Biochemist: Let's set out the two chains first. The target is the VRR-NUC domain-containing protein: MPRKDPFAVANAIRESKVEKGICEFAEYYGWMQFKVVSPAFNGMPDRGFVRKTGDKSEFILAEIKQLGKKPTTLQAIRARELAKHGVEVHWFDSVEAAKDVFRR
The binder is a 76-residue minibinder, and this is its starting sequence: SEEELIEFLEMPLPHIEISESQKDRIIRKARSRIEARRRVRKAIEEAQKSNKGSGGLSPVELIILIFRILAALADD

Computed backbone of the complex, before any changes:
Amino acid sequence: MPRKDPFAVANAIRESKVEKGICEFAEYYGWMQFKVVSPAFNGMPDRGFVRKTGDKSEFILAEIKQLGKKPTTLQAIRARELAKHGVEVHWFDSVEAAKDVFRR
Amino acid sequence: SEEELIEFLEMPLPHIEISESQKDRIIRKARSRIEARRRVRKAIEEAQKSNKGSGGLSPVELIILIFRILAALADD
């Protein structure tokens, strides 16, 4: 069997650890989180977060990005459409970058 | 009914995964709360009003529906 690219493996491990940290932080501040697994959502971030504070419902979709990477054109188009419906879209490269978003 | 809500949580969420601890929390709350069941039904009805005249739900409409349902379940 061909071996996996070691750089791809290291990046996947980093992204998994950052994602776990963000999810744990968000849960601490009262967010319910879920992972999007269906291919019907091509172009959407794959982690969702929901919190209700009083009468306000807050909806966030987030994805962990590689350092130095920008969202694709499809991701940007989807983010604009989602924002029209009150869903914030974020691409995070660290747990620290996410803290102010979820601490709100 | 509580049975319908539990079946909804297990069936309509093929598009998402939630952790086992969150599933347990939702099921426990739902089993103790008739109001939570009413809130989910209301969220579904409101989402259906927004989509009238269309055949199916777009990806954005579907994810908004999922968010509204989960918000109803998160509200305690």
What does the site look like?

Structural biologist: Mostly greasy, with a polar rim. The target's strands offer M32, F34, V50, F59 and L61, and its nearby loops add F41 and M44. A target helix contributes R78, E81, L82 and H85, and K52 supplies positive charge. The binder covers this in two ways. Its H15-to-I18 stretch runs along the target's K35 to S38, with backbone H-bonds from H15 to V37 and from E17 to K35. Its fourth helix supplies most of the rest: I63, F67 and L70 cover the greasy strands, V60 meets M44, E81 and L82, and D75 forms a salt bridge with K52.

Biochemist: And how far can we trust the verdicts?

Structural biologist: The structures are models, and each verdict comes from a predicted interface, not from a measured affinity. Whether any of these designs really binds is unknown. The starting design is our first parent, and each round is compared with the parent of the moment.

Biochemist: First round, then: Q22N with R68K. Would that variant be a stronger or a weaker candidate for binding the target?

Structural biologist: Weaker, it seems, by a plain margin in the prediction, so the parent stays. Q22 sits on the binder's second helix against M32. N22 keeps that contact and adds an H-bond to the backbone of Q33. On helix 4, K68 rests on F59, which R68 only grazes. The binder's I18 does lose F34, but the local contacts don't account for the drop, and the two mutations can't be separated here.

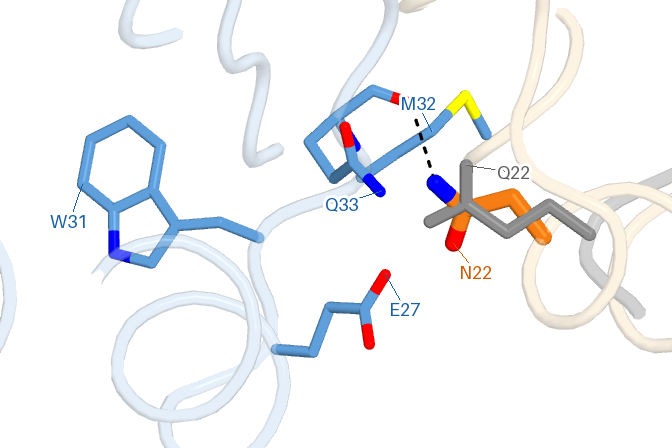
Q22N in close-up, with the old side chain in gray, the new one in orange and the target's E27, W31, M32 and Q33 in blue. Here and below, any dashes link polar atoms that lie close in one sampled model; the discussion ignores those that don't recur across predictions.

Biochemist: Next, I16T, E17I, I26R and A71P together. Do they undermine what the parent already does well against the target?

Structural biologist: Yes, the prediction says they undermine it badly, and the parent stays. In the parent, I16 sits against F34, E17 lies along V37 as well as bonding through its backbone to K35, and A71 touches F59. I26 has no steady target contact. The variant's complex can't be modelled with confidence, so there are no new contacts to read. One plausible contributor is I16T, since threonine is more polar than isoleucine and faces a phenylalanine. Four mutations arrive together, though, so none can be singled out.

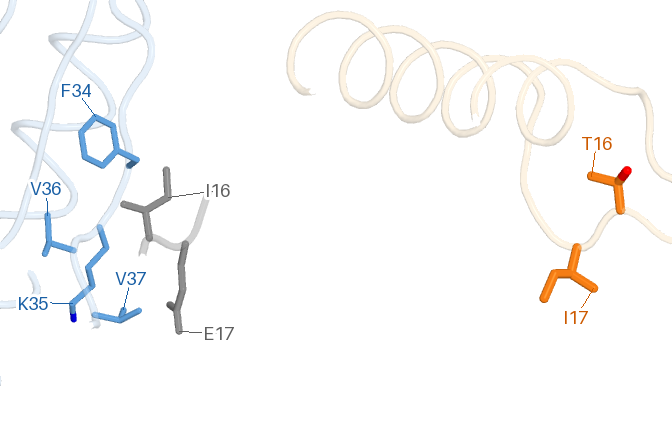
E17I and I16T in close-up, the variant laid onto the earlier design's pose, with the target's F34, K35, V36 and V37.

Biochemist: I18R, P59M, I64E and A71I. Do these compromise recognition of the target?

Structural biologist: Yes, predicted recognition is severely compromised, and the parent is unchanged. The parent's I18 lies against F34, P59 against F41, I64 against H85 and A71 against F59. With all four replaced, the model no longer settles on a trustworthy interface. I18R may be part of it, because it puts a positive charge where a greasy side chain met F34. The share of each mutation remains unknown.

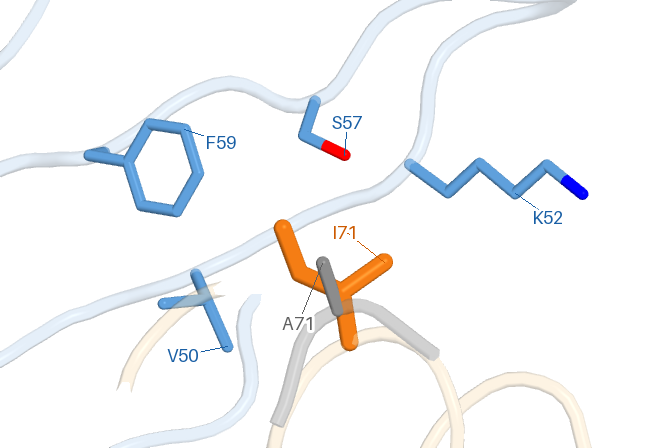
A71I in close-up, with the target's V50, K52, S57 and F59.

Biochemist: Rate Q22L, I26L, F67S and A71E as a modification to the binder's binding.

Structural biologist: Harmful, most likely, and by a wide predicted margin; the parent holds. Look at F67, in the middle of helix 4. It touches F34, V50, F59, I60, L61 and V87, the broadest set of contacts in the binder. Serine is small and polar, so F67S probably gives up much of that greasy contact. That is an inference, since the variant has no reliable modelled pose and Q22, I26 and A71 change as well.

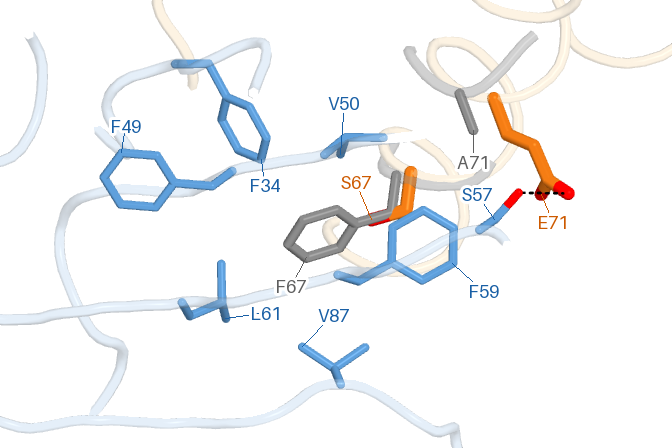
F67S and A71E in close-up, with the target's F34, F49, V50, S57, F59, L61 and V87.

Biochemist: E17F with P59W. Would this variant be a stronger or a weaker candidate?

Structural biologist: Weaker, it seems, and far weaker in the prediction, so we keep the parent. E17 pairs its backbone with K35 and lies along V37, while P59 opens helix 4 against F41. Once again the variant gives no dependable interface. Tryptophan is much larger than proline, so W59 may be hard to fit beside F41. E17F could equally be involved, and this round can't tell them apart.

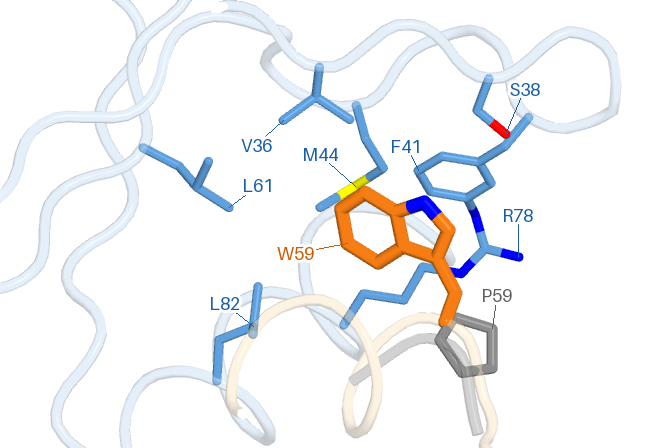
P59W in close-up, with the target's V36, S38, F41, M44, L61, R78 and L82.

Biochemist: A single mutation now, E2D. Does it undermine what the parent does well?

Structural biologist: Yes, it undermines it, to a plain degree in the prediction, and the parent stays. Position 2 is at the start of helix 1 and has no steady target contact with either residue. Both side chains are negative, and aspartate is just one carbon shorter. Nothing at the interface explains this result.

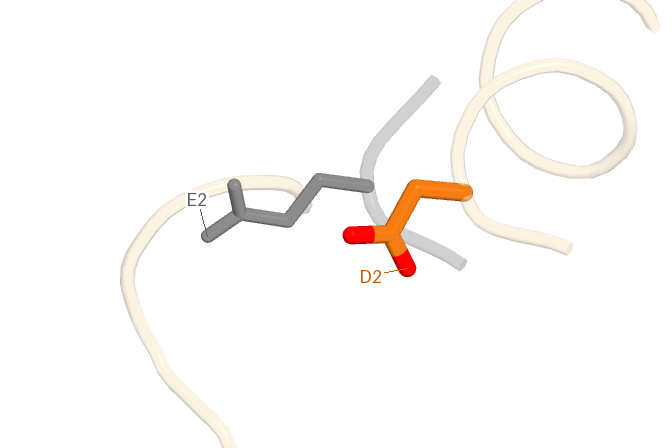
E2D in close-up, the old binder laid onto the new pose, with no target residue close enough to be drawn.

Biochemist: Q22R and I64L. Do they compromise recognition of the target?

Structural biologist: Yes, recognition is heavily compromised in the prediction, so neither is carried forward. Q22 rests on M32 and I64 on H85 in the parent, and the variant has no confidently modelled contacts to compare. I64L swaps one greasy side chain for another of the same size, so its chemistry gives no obvious reason for so large a loss. Q22R is a bigger change, but the pair isn't separated.

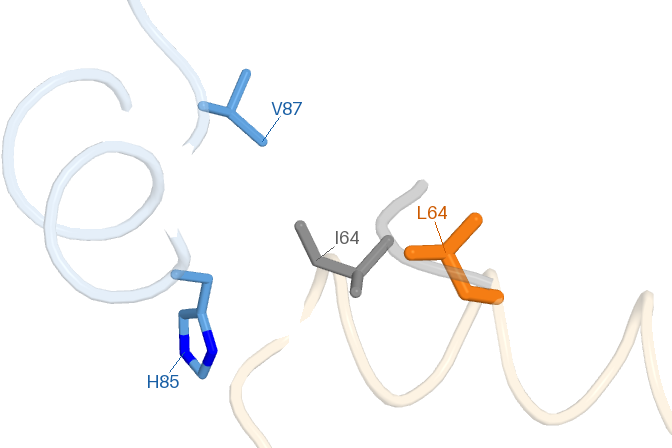
I64L in close-up, the variant laid onto the earlier design's pose, with the target's H85 and V87.

Biochemist: How would you rate I16V, K23R, I69V and D75S?

Structural biologist: Harmful, most likely, with a plain predicted loss; the parent remains. V16 still sits against F34, and positions 23 and 69 have no steady target contact before or after. The visible change is at 75, near the end of the chain, where D75 holds a salt bridge with K52 and S75 only grazes it. Serine carries no charge, so that bridge is gone. Whether its loss drives the result is uncertain with three other mutations present.

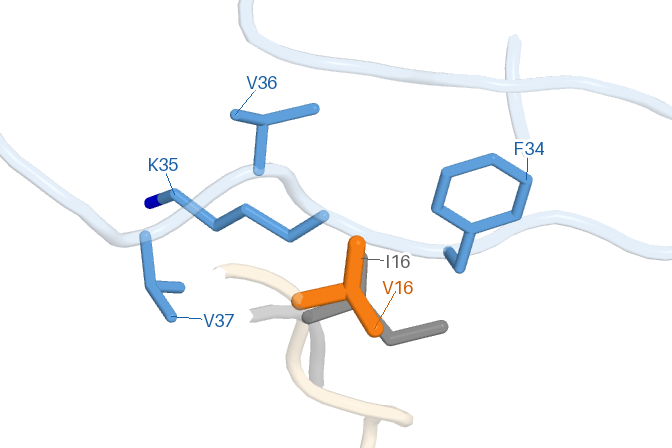
I16V in close-up, with the target's F34, K35, V36 and V37.

Biochemist: A71L, alone. Stronger or weaker as a candidate?

Structural biologist: Weaker, it seems, by a plain predicted margin, and the parent keeps its alanine. This one is instructive, because A71 touches only F59, while L71 reaches V50, K52, S57 and F59. More contact, lower ranking. Perhaps the larger side chain crowds a spot that suits a small one, though the contact list can't prove it.

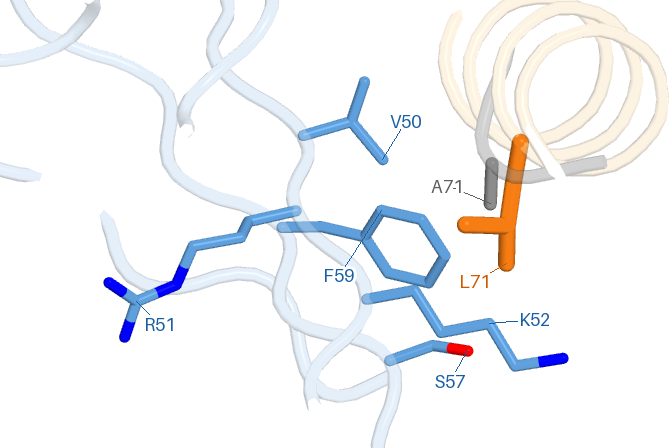
A71L in close-up, with the target's V50, R51, K52, S57 and F59.

Biochemist: P14K. Does it undermine what the parent already does well?

Structural biologist: No, it builds on it, with a plain predicted gain, so K14 enters the parent. Position 14 is at the end of helix 1, just before H15, and either residue only brushes V37. Elsewhere E17 loses its contact with V37 and V60 loses M44. The contacts therefore don't explain the improvement.

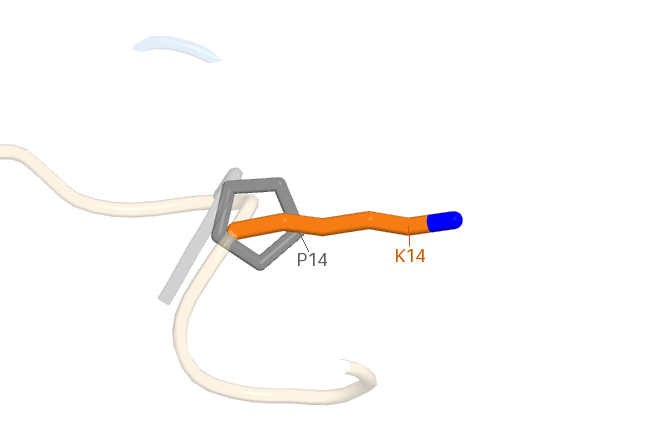
P14K in close-up, with no target residue close enough to be drawn.

Biochemist: On that K14 parent, we try I18L, I34P, A72V and D75S. Is recognition compromised?

Structural biologist: No, recognition improves plainly in the prediction, and all four mutations join the parent. Yet L18 only skims M32 and F34, where I18 sat firmly on both, and S75 gives up the salt bridge with K52. Positions 34 and 72 have no steady target contact. Elsewhere V60 regains M44 and R68 gains F59, while I63 loses F34. The contacts are mixed, so I'd credit the set and no single member. It does show that the design can rank well without the K52 bridge.

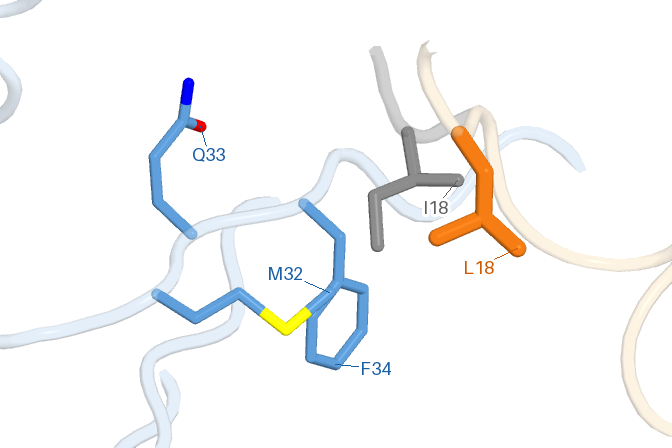
I18L in close-up, with the target's M32, Q33 and F34.

Biochemist: Rate E17F, R39Q, L62F and L70Q against this new parent.

Structural biologist: Harmful, most likely, by a large predicted margin, so all four are dropped. E17 has its backbone bond to K35, L62 meets F41, and L70 lies on M32 and F34. R39, on helix 3, sits near K52 with the same charge, an arrangement one might expect to be worth removing. But the variant has no convincing modelled interface. L70Q may contribute, as it sets a polar side chain against two greasy ones; the blame can't be divided further.

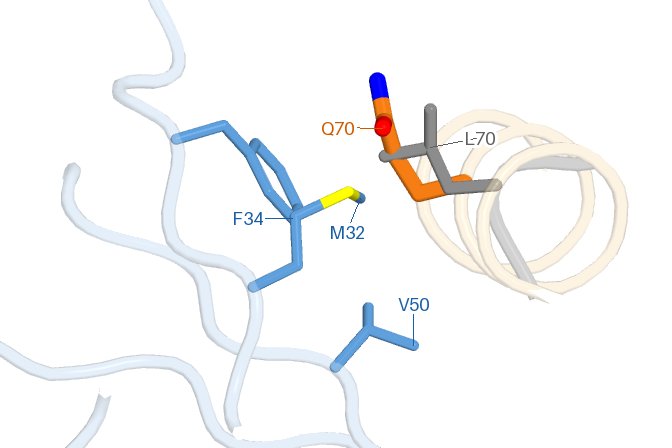
L70Q in close-up, with the target's M32, F34 and V50.

Biochemist: I63L. Would it make a stronger or a weaker candidate?

Structural biologist: Neither; it seems equivalent in the prediction, and the parent keeps I63. In the middle of helix 4, I63 touches F41, M44 and L61. L63 keeps F41 and L61 but loses M44, as does V60 nearby. Leucine and isoleucine are equally greasy and the same size, which may be why so little changes overall.

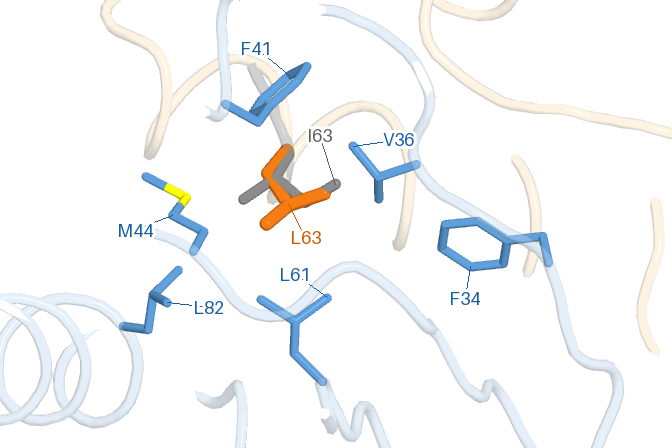
I63L in close-up, with the target's F34, V36, F41, M44, L61 and L82.

Biochemist: Q22D. Does it undermine the parent's strengths?

Structural biologist: No, it keeps pace in the prediction, though it isn't carried forward. In this parent Q22 touches M32 and its side chain H-bonds to the backbone of Q33. D22 keeps M32 and loses that bond. Around it, L18 settles more firmly on M32 and F34, while L70 lets go of M32 and R68 of F59. Those shifts may balance out, and the Q33 bond doesn't look indispensable.

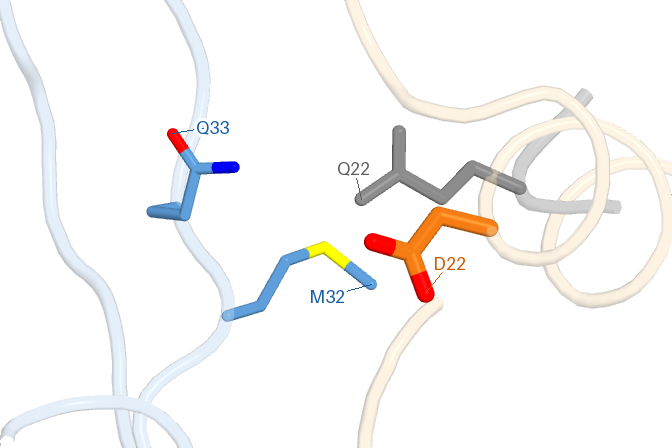
Q22D in close-up, with the target's M32 and Q33.

Biochemist: E17Y. Does that compromise recognition?

Structural biologist: No, predicted recognition is unaffected, and the parent keeps E17. The key contact here is a backbone-to-backbone H-bond with K35, and Y17 retains it. That fits a simple reading: the bond doesn't use the side chain, so the side chain has some freedom.

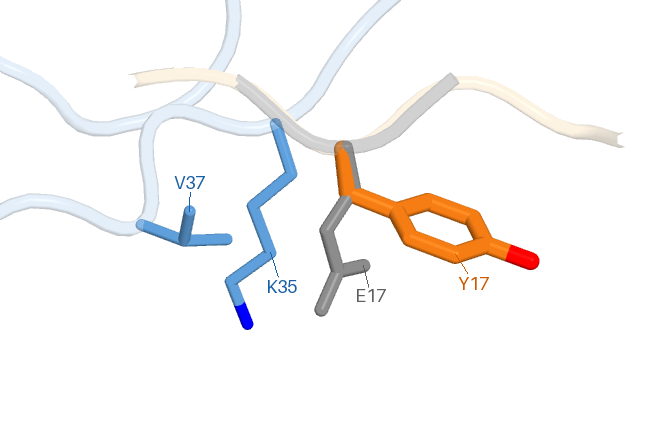
E17Y in close-up, with the target's K35 and V37.

Biochemist: I64V with F67M. Your rating?

Structural biologist: Beneficial, most likely, with a plain predicted gain, and both enter the parent. V64 still meets H85. M67 keeps F34, V50, F59, L61 and V87, losing only G48 from F67's set. Methionine is greasy and flexible, so it may suit this pocket without an aromatic ring. The two mutations come together, so the credit is shared.

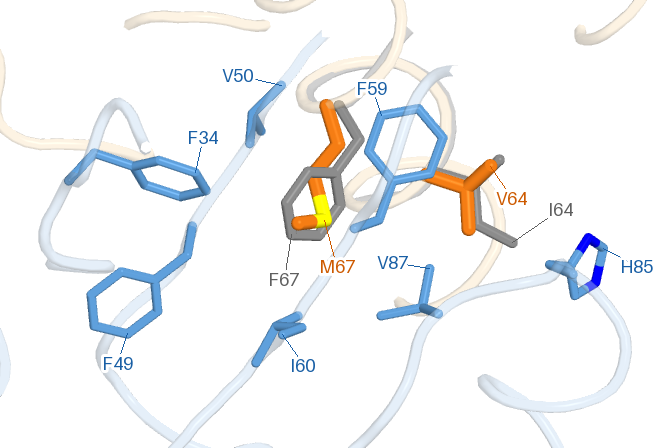
F67M and I64V in close-up, with the target's F34, F49, V50, F59, I60, H85 and V87.

Biochemist: R68K on its own. Stronger or weaker than this parent?

Structural biologist: Neither; it seems equivalent in the prediction, so R68 stays. Both residues are positively charged, and both rest on F59. The swap also appears in the first round's weaker pair, which casts some suspicion on Q22N there, although the parent was different then.

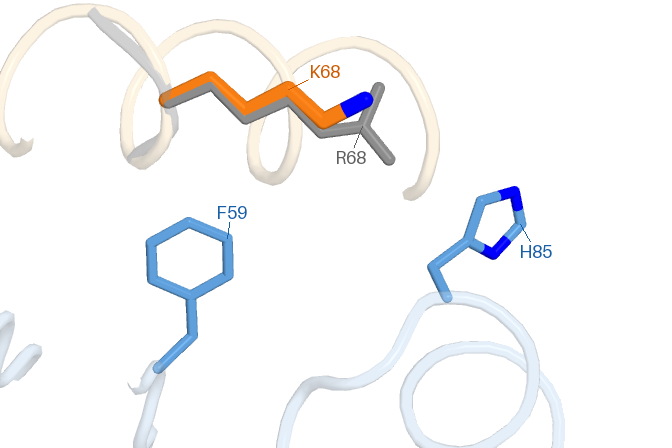
R68K in close-up, with the target's F59 and H85.

Biochemist: And I16V added to R68K. Does the pair undermine the parent?

Structural biologist: No, it keeps pace in the prediction, and the parent is unchanged. V16 still sits on F34 and K68 on F59. Valine is one carbon smaller than isoleucine but just as nonpolar, which probably explains the tolerance.

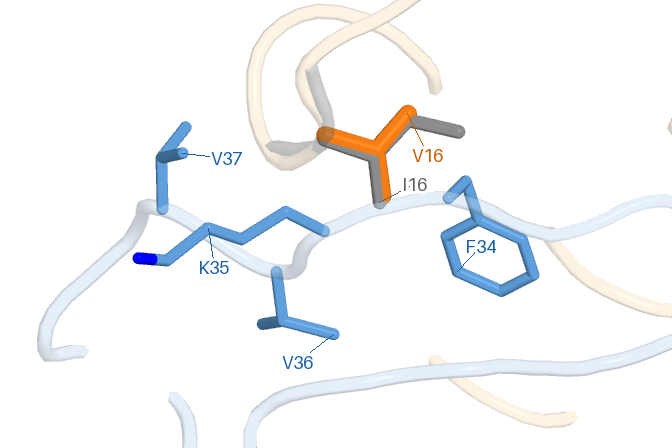
I16V in close-up, with the target's F34, K35, V36 and V37.

Biochemist: So which design stands as the overall best?

Structural biologist: The parent that gained V64 and M67. It differs from the start by P14K, I18L, I34P, I64V, F67M, A72V and D75S, and it is predicted to be far better than the start, with a confidently modelled interface.
Its sequence is: SEEELIEFLEMPLKHIELSESQKDRIIRKARSRPEARRRVRKAIEEAQKSNKGSGGLSPVELIVLIMRILAVLASD

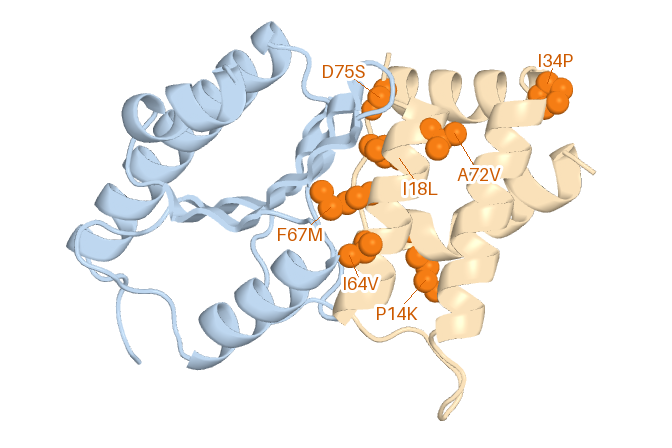
The whole final complex, with the target in pale blue, the binder in pale orange and the side chains that differ from the start as orange spheres.

Biochemist: What does this target want from a binder, then?

Structural biologist: The predictions favor a greasy helix 4 laid over the target's greasy strands. Position 67 carries the most contact and wants a large nonpolar side chain: phenylalanine and methionine both serve, while serine appears only in a variant that fails badly. L70, on M32 and F34, probably wants to stay nonpolar too. Position 63 accepts isoleucine or leucine, and V60 covers M44, L82 and their neighbors. At 64, valine does well beside H85, though only tested with F67M. Keep 71 small, since leucine alone costs rank despite its extra contacts.

Biochemist: And the stretch before helix 2?

Structural biologist: Preserve the backbone bonds of H15 and E17 to the target's V37 and K35. Position 16 wants a nonpolar side chain for F34, either isoleucine or valine. At 17 tyrosine is tolerated, but phenylalanine appears only in failing combinations, so its own effect is open. Lysine at 14 helps for reasons the contacts don't show. As for what to avoid, I'd be wary of polar or charged residues facing F34 and of bulk at 59 beside F41, both suspicions drawn from combined mutations. And don't rank a design by counting contacts: A71L gains them and falls, while the set with D75S gives up a salt bridge and rises.